The target is a response regulator from Comamonadaceae, possibly just one domain of the protein.

Target sequence: MHLQAYVIEDNPTIRENLVGTLEELTSVRVAGTSATEDEAIGWIEANPDGWDLVIVDLFLKQGSGIHLAERIARRRPSQKIVVFSNYINPSVRKRCAQIGVDAVFDKSTEIDALVDYCAHQCFRIAQAHREAA

Starting nanobody (VHH), with residues numbered sequentially along each chain: QVQLQESGGGLVQPGGSLRLSCAASGSNIGDYINGWYRQPPGKQREWVATIGPKGSVFYADSVKGRFAISRDNAKNTVYLQMNDLKPEDTAVYYCNALRRKSLSWGQGTQVTVSS

Modelled complex:
């Protein structure tokens, strides 16, 4: 019943707070984190079936979150890509939708919505596995 | 352990409305993620709507814009407002509640949409 999440965030304080919040308030297990696009790609390529959710910050000091999202856009339908970033506006949301990002959340106003999304995905994934028997 | 009981089902004409209630006891419903599922005749149970512990709501495409999930923590109750009902909405509707690994289901309430 654990959703395996991978978090890409280069601010260590934000990263630690996000991981703690998700694991405390939802059934998410954070399988790993990275601060850069290259680390994230390396992990994802080594673990193609090891994640259900990727949470991406668009603004990374090394690499690009939007480019990362494009590179991993081809995935199984059960795998979700979520953007969690500052300065989300309608243009950014449109670009993310074109790439195939499943949801976009503003760091300053939408942490609660991200938490609820993760909890919802845990619930949906668990039910899907049970019903498929 | 949370215990759930649905009510508010019935027979309604196409285009009509119903409000389902899911009364909880034994625990505070606000600590849970809550959902509505339905089982149409002869089909598998399918997801309808979810409300998260922080209040965000999620809907299946087939009901988006017609159904609204809500929760009243003071009454320990989750609701499903169903508008513009169609014959394909005919099903037994179940509410549920999940916290960590504890999943509870109600017994279901029948909704029938027919002329």
């Amino acid at each position: 019943m654990h959703l395996q999440a991978y978090v890409i965030e280069d601010n260590p304080t934000i990263r630690e707070n996000l991981v703690g919040t998700l694991e405390e308030l939802t059934s998410v297990r954070v399988a790993g984190t990275s601060a850069t696009e290259d680390e994230a790609i390396g992990w994802i390529e080594a673990n193609p079936d090891g994640w259900d959710l990727v949470i991406v910050d668009l603004f990374l000091k090394q690499g690009s979150g939007i480019h990362l999202a494009e590179r991993i856009a081809r995935r199984r339908p059960s795998q979700k890509i979520v953007v969690f970033s500052n300065y989300i506006n309608p243009s950014v949301r449109k670009r993310c939708a074109q790439i195939g990002v499943d949801a976009v959340f503003d760091k300053s106003t939408e942490i609660d919505a991200l938490v609820d999304y993760c909890a919802h995905q845990c619930f949906r994934i668990a039910q899907a596995h049970r019903e498929a028997a | 352990q949370v215990q759930l009981q649905e009510s508010g089902g019935g027979l309604v004409q196409p285009g009509g409305s119903l409000r389902l209630s899911c009364a909880a006891s034994g625990s505070n419903i606000g600590d849970y993620i809550n959902g509505w599922y339905r089982q149409p005749p002869g089909k598998q149970r399918e997801w309808v709507a979810t409300i998260g512990p922080k209040g965000s709501v999620f809907y299946a495409d087939s009901v988006k814009g017609r159904f609204a999930i809500s929760r009243d923590n003071a009454k320990n109750t989750v609701y499903l407002q169903m508008n513009d009902l169609k014959p394909e909405d005919t099903a037994v509707y179940y509410c549920n509640a999940l916290r960590r690994k504890s999943l509870s289901w109600g017994q279901g309430t029948q909704v029938t949409v027919s002329s």

The structures here are computed, so every effect on binding is a prediction and not a measurement.

## Mutant 1: S56T and K101G

Q: What happens when the nanobody takes S56T in CDR2 together with K101G in CDR3?

A: The pair is predicted to be advantageous and becomes the incumbent. The starting design has no reliable placement on the target, but this mutant does. Its Thr56 rests against the target's Ala113 and Asp116, and hydrogen-bonds to Asp116 through both backbone and side chain. Gly101 makes no lasting contact. Threonine keeps serine's hydroxyl and adds a methyl that may improve the fit, but this comparison cannot divide the credit between the mutations.

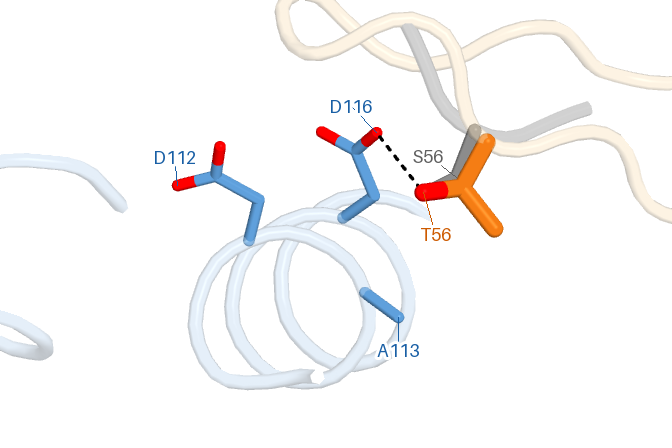
S56T near the target's Asp112, Ala113 and Asp116, with the old side chain gray, the new one orange and target residues blue. In every panel, a dashed line is a polar contact in that particular model; the discussion ignores those that don't recur across predictions.

## Mutant 2: I33W

Q: How does CDR1 respond to the larger side chain of I33W?

A: The mutant ranks far worse than the incumbent. Ile33 lies against the target's Ala119 and Phe123, a nonpolar patch on a helix, and with tryptophan the model no longer settles on a complex. Both side chains are hydrophobic, so the likely problem is the size and shape of the indole.

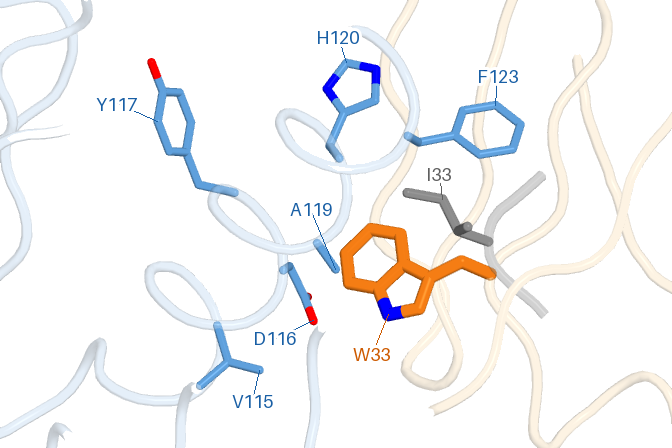
I33W with the target's Val115, Asp116, Tyr117, Ala119, His120 and Phe123.

## Mutant 3: F58I

Q: What follows from F58I, an aromatic-to-aliphatic exchange in CDR2?

A: The predicted effect is strongly negative. Phe58 spans the target's Asp116, Tyr117 and His120, whereas the isoleucine mutant cannot be placed with confidence. A flat ring plausibly suits the neighbouring tyrosine and histidine better than a short, branched chain does.

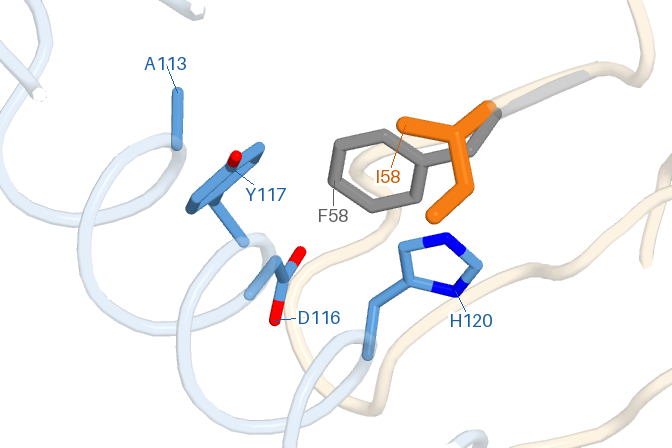
F58I laid onto the earlier design's pose, with the target's Ala113, Asp116, Tyr117 and His120.

## Mutant 4: L103H

Q: L103H puts a polar ring in CDR3, so how does the design fare?

A: It ranks far better and takes over as the incumbent. Leu103 touches the target's Arg130, while His103 lies against Ala126, and the whole pose shifts. The nanobody's Ile33 gains contact with the target's Thr26, and in the framework Tyr37 hydrogen-bonds to the backbone of the target's Phe123 while Trp47 meets that same residue. The nanobody's Trp105 loses its contact with the target's Gln127. The benefit probably comes from this broader reseating around Phe123 more than from the histidine's own contact.

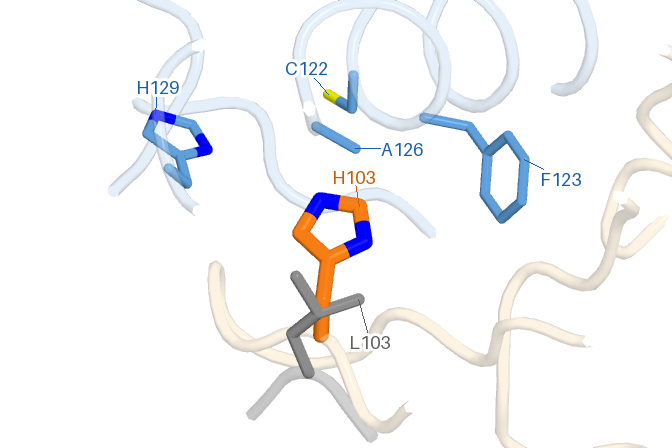
L103H with the old binder laid onto the new pose, beside the target's Cys122, Phe123, Ala126 and His129.

## Mutant 5: T50Y

Q: What does T50Y, which carries a CDR2 hydroxyl out on a ring, do to the design?

A: It is predicted to be severely damaging. Thr50 hydrogen-bonds to the target's His120 and nestles against both His120 and Phe123. With tyrosine, no dependable binding mode emerges. Its hydroxyl sits much farther from the backbone, so it probably misses the bond while its ring crowds the target.

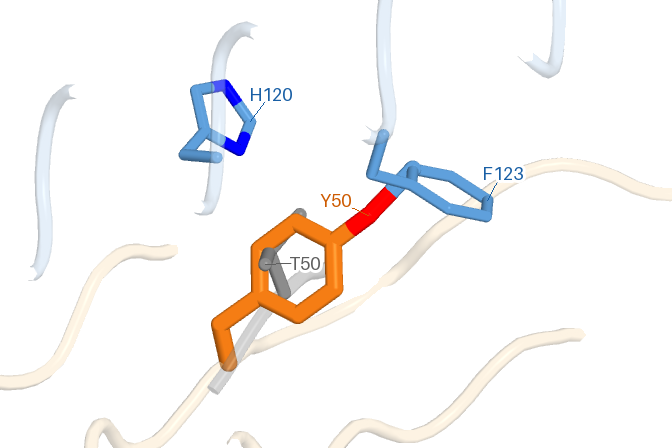
T50Y next to the target's His120 and Phe123.

## Mutant 6: L98V

Q: How much does the one carbon removed by L98V matter in CDR3?

A: A great deal, as the mutant ranks far worse. Leu98 reaches the target's Ser27, Cys122 and Phe123, linking a loop to the helical surface. The valine version has no convincing pose. Valine is shorter and branches closer to the backbone, so it may be unable to fill that space.

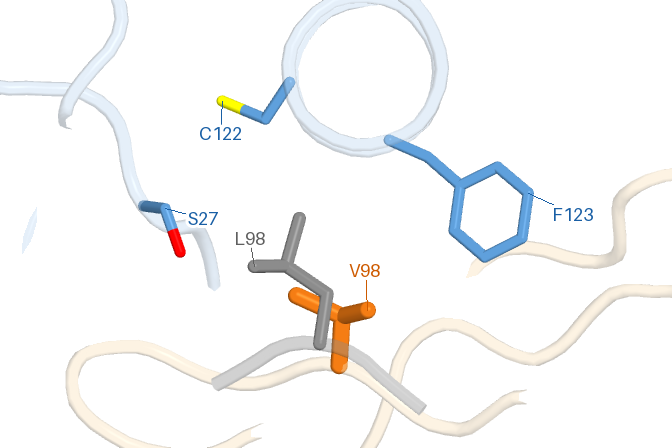
L98V among the target's Ser27, Cys122 and Phe123.

## Mutant 7: N34Y

Q: What comes of adding an aromatic ring to CDR1 with N34Y?

A: The effect on predicted binding is sharply negative. Asn34 only grazes the target's Phe123, yet tyrosine here leaves the docking uncertain. So slight a contact does not explain the loss. The ring may crowd the nanobody residues already surrounding Phe123, or disturb the nanobody's own structure.

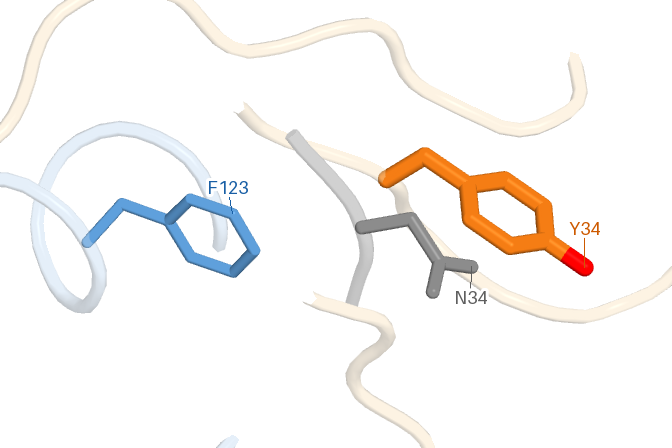
N34Y beside the target's Phe123.

## Mutant 8: P53T

Q: What happens when P53T removes the proline from CDR2?

A: The design ranks far below the incumbent. Pro53 sits against the target's Ala119, and the threonine mutant finds no well-defined position. Proline offers a compact nonpolar surface to alanine's methyl and also restricts the backbone. Losing either property could unsettle the loop.

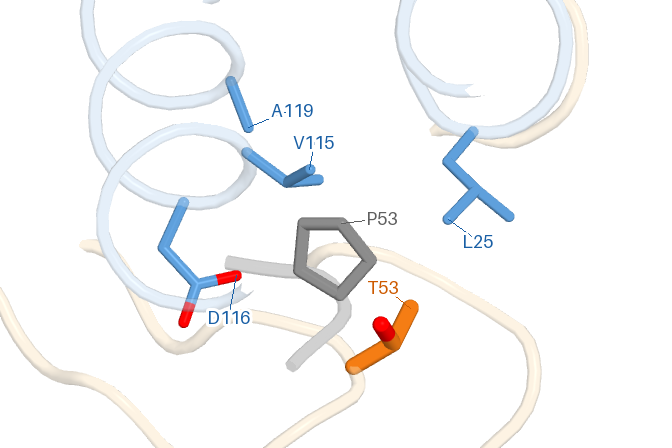
P53T with the target's Leu25, Val115, Asp116 and Ala119.

## Mutant 9: P53K

Q: And what of P53K, with a long, charged side chain at the same position?

A: This too is predicted to be highly damaging. In place of a complex with Pro53 against the target's Ala119, the model offers no trustworthy arrangement. Threonine and lysine differ widely yet share an outcome, which suggests that what matters is the loss of proline's ring.

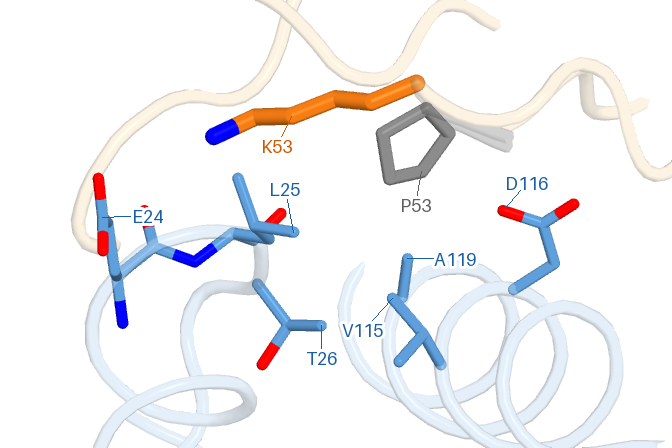
P53K laid onto the earlier design's pose, with the target's Glu24, Leu25, Thr26, Val115, Asp116 and Ala119.

## Mutant 10: G52A

Q: G52A adds a single methyl to CDR2, so what is the result?

A: The mutant ranks far worse. Gly52 just brushes the target's Asp116, and with alanine the placement becomes unreliable. The contact alone says little about why. There may be no room for a side chain, or the loop may need a backbone shape that glycine adopts most easily.

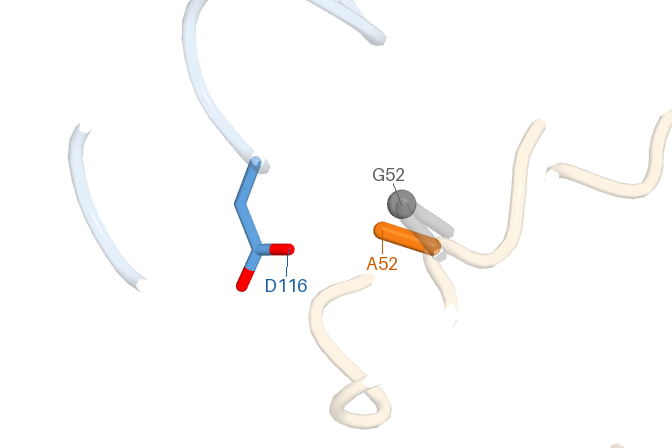
G52A near the target's Asp116.

## Mutant 11: G101K

Q: What happens when G101K restores the starting lysine in CDR3?

A: The predicted effect is strongly negative. In the incumbent's pose, the backbone of Gly101 hydrogen-bonds to the backbone of the target's Met1 and also to its Ser27. Lys101 has neither bond and leans against the target's His2. The nanobody also loses the contacts of Ile33 with the target's Thr26 and of Leu98 with its Ser27. Tested alone in this background, glycine is clearly favored, probably because it lets CDR3 lie close to the target's loops.

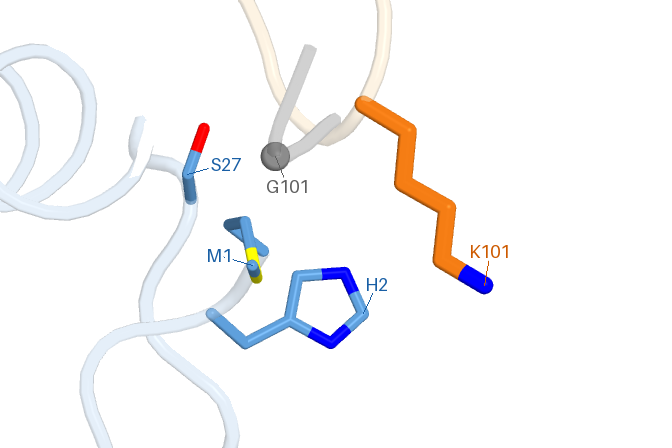
G101K with the target's Met1, His2 and Ser27.

## Mutant 12: G101S

Q: How does the much smaller side chain of G101S compare?

A: It ranks worse than the incumbent, though by less than lysine does. Ser101 makes a hydrogen bond to the target's His2 but gives up glycine's backbone bonds to Met1 and Ser27. Once again the nanobody's Ile33 and Leu98 part from the target's Thr26 and Ser27. Even a small side chain seems to displace the loop, and the new bond does not make up for it.

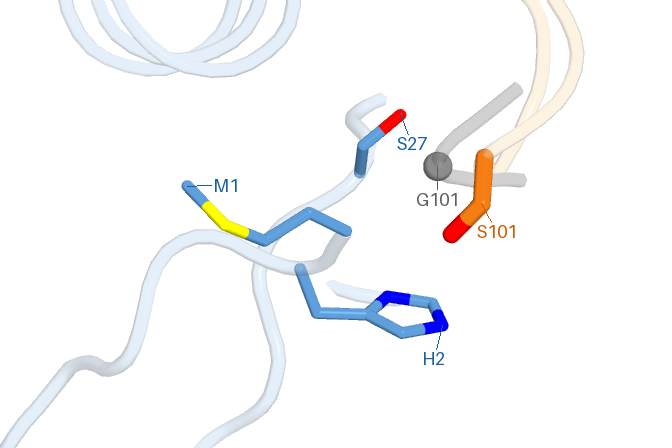
G101S with the target's Met1, His2 and Ser27.

## Mutant 13: I33N and F58R

Q: What is the outcome of two polar mutations, I33N in CDR1 and F58R in CDR2?

A: Together they are predicted to be very damaging. In the incumbent, Ile33 meets the target's Thr26, Ala119 and Phe123, and Phe58 covers its Asp116, Tyr117 and His120. The double mutant has no credible docked structure. Arginine could in principle pair with Asp116, but two hydrophobic side chains are lost at once, and neither mutation can be blamed separately.

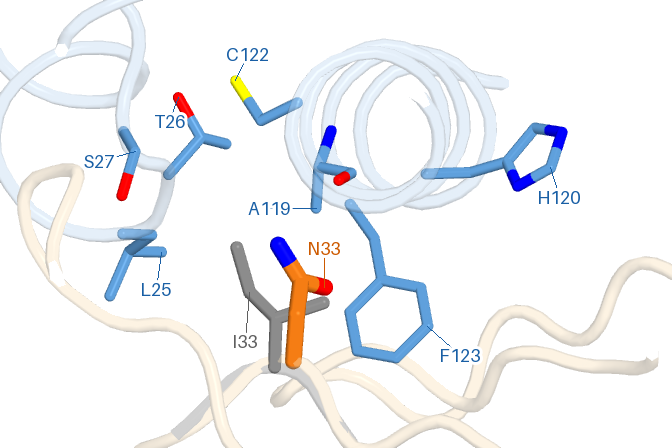
I33N laid onto the earlier design's pose, with the target's Leu25, Thr26, Ser27, Ala119, His120, Cys122 and Phe123.

## Mutant 14: F58L

Q: Where does F58L, with a hydrophobic side chain nearer phenylalanine's shape, leave the design?

A: It ranks far worse. Phe58 lies across the target's Asp116, Tyr117 and His120, and with leucine the model cannot fix the nanobody's position. Since isoleucine fares similarly, hydrophobicity alone appears insufficient, and the site probably wants a broad aromatic face.

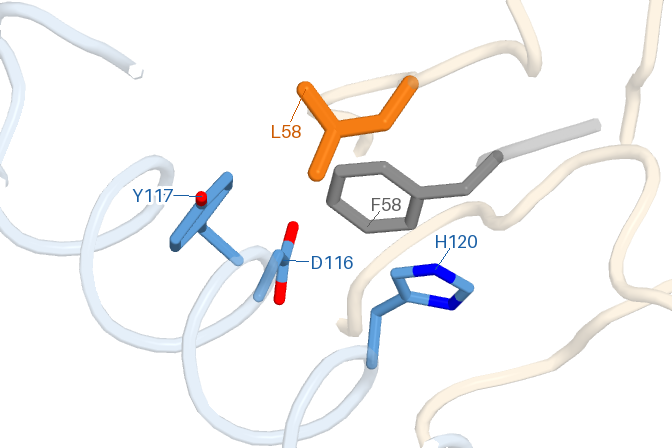
F58L against the target's Asp116, Tyr117 and His120.

## Mutant 15: K54R

Q: What does K54R, one positive charge for another in CDR2, change?

A: The predicted effect is positive, and this mutant becomes the incumbent. Like lysine, Arg54 lies along the target's Asp112, Val115 and Asp116, forms a salt bridge with Asp112 and hydrogen-bonds to Asp116 through its backbone. The unchanged contacts do not explain the gain. Arginine's flat guanidinium group may simply engage the carboxylate with better geometry.

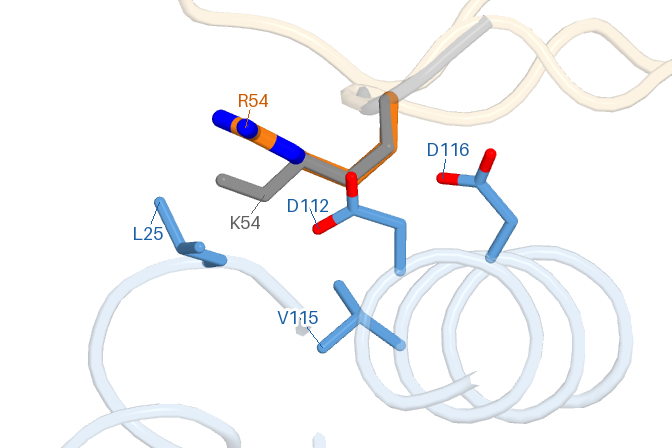
K54R with the target's Leu25, Asp112, Val115 and Asp116.

## Mutant 16: R54G

Q: What if R54G removes that side chain altogether?

A: The mutant ranks far worse, and its pose is left unresolved. Glycine cannot supply Arg54's salt bridge to the target's Asp112 or its side-chain contact along Val115 and Asp116, and it may loosen the loop. Lysine and arginine both support a pose, so a long, positive side chain seems to suit this acidic patch.

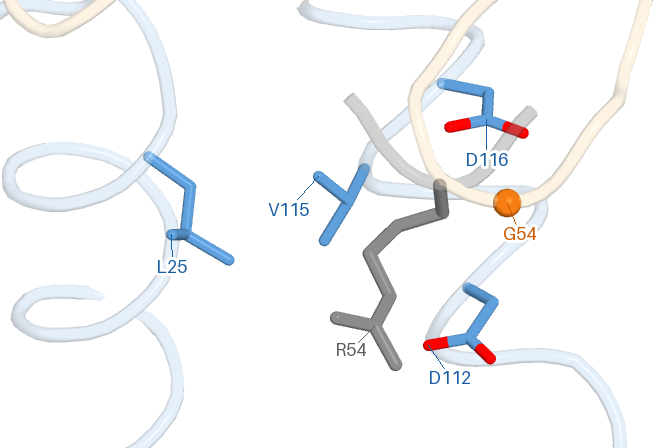
R54G with the target's Leu25, Asp112, Val115 and Asp116.

## Mutant 17: T50S and F58A

Q: How does CDR2 fare with two smaller side chains, T50S and F58A?

A: The combination is predicted to be severely damaging. Thr50 hydrogen-bonds to the target's His120 and touches Phe123, while Phe58 meets Asp116, Tyr117 and His120. The mutant yields no reliable complex. Serine keeps a hydroxyl, but both mutations remove material beside His120. Losing the ring could be enough, given the other results at position 58, so the effect of T50S remains unknown.

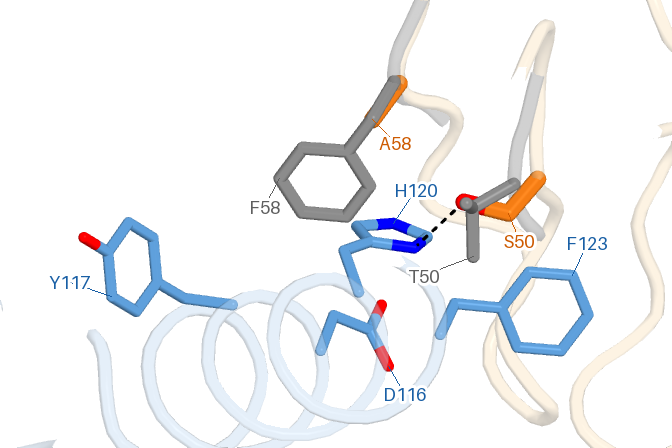
T50S and F58A with the target's Asp116, Tyr117, His120 and Phe123.

## What the target wants

The best design overall is mutant 15, carrying K54R, S56T, K101G and L103H. It ranks far better than the start, and its interface is predicted with confidence.

Final sequence: QVQLQESGGGLVQPGGSLRLSCAASGSNIGDYINGWYRQPPGKQREWVATIGPRGTVFYADSVKGRFAISRDNAKNTVYLQMNDLKPEDTAVYYCNALRRGSHSWGQGTQVTVSS

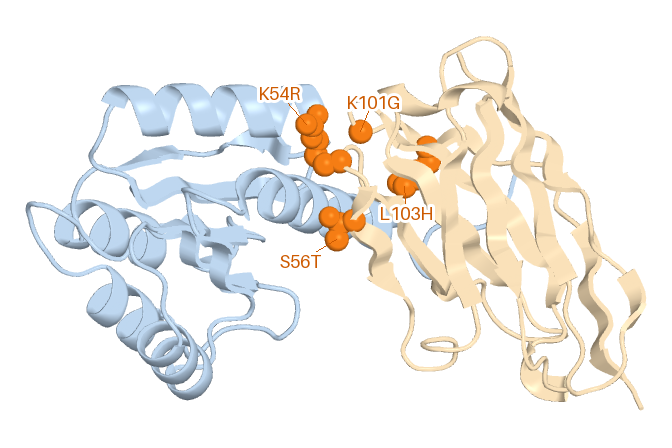
The whole final complex, with the target pale blue, the binder pale orange and the side chains that differ from the start as orange spheres.

The predictions favor a binder that follows the target's helical surface from Asp112 to Ala126. At the acidic end, they favor a long, positive residue at nanobody position 54, preferably arginine, paired with the target's Asp112. The backbone of nanobody residues 54 to 56 and the hydroxyl of Thr56 bond to the target's Asp116, and the nanobody's Gly52 and Pro53 are best kept.

In the middle, the target's Tyr117 and His120 suit the aromatic ring of the nanobody's Phe58, and His120 also takes a hydrogen bond from the compact Thr50. The target's Phe123 is the hub, surrounded by the nanobody's Ile33, Tyr37, Trp47, Thr50, Asn96, Leu98 and His103. Here the predictions favor medium-sized aliphatic side chains at 33 and 98, and histidine over leucine at 103. Beside the target's Met1 and Ser27, they favor glycine at 101, bonding through its backbone.

The changes to avoid, by these predictions, are bulky rings at nanobody positions 33, 34 and 50, a shorter side chain at 98, loss of the ring at 53 or 58, stripping the side chain from 54, and adding one at 52 or 101.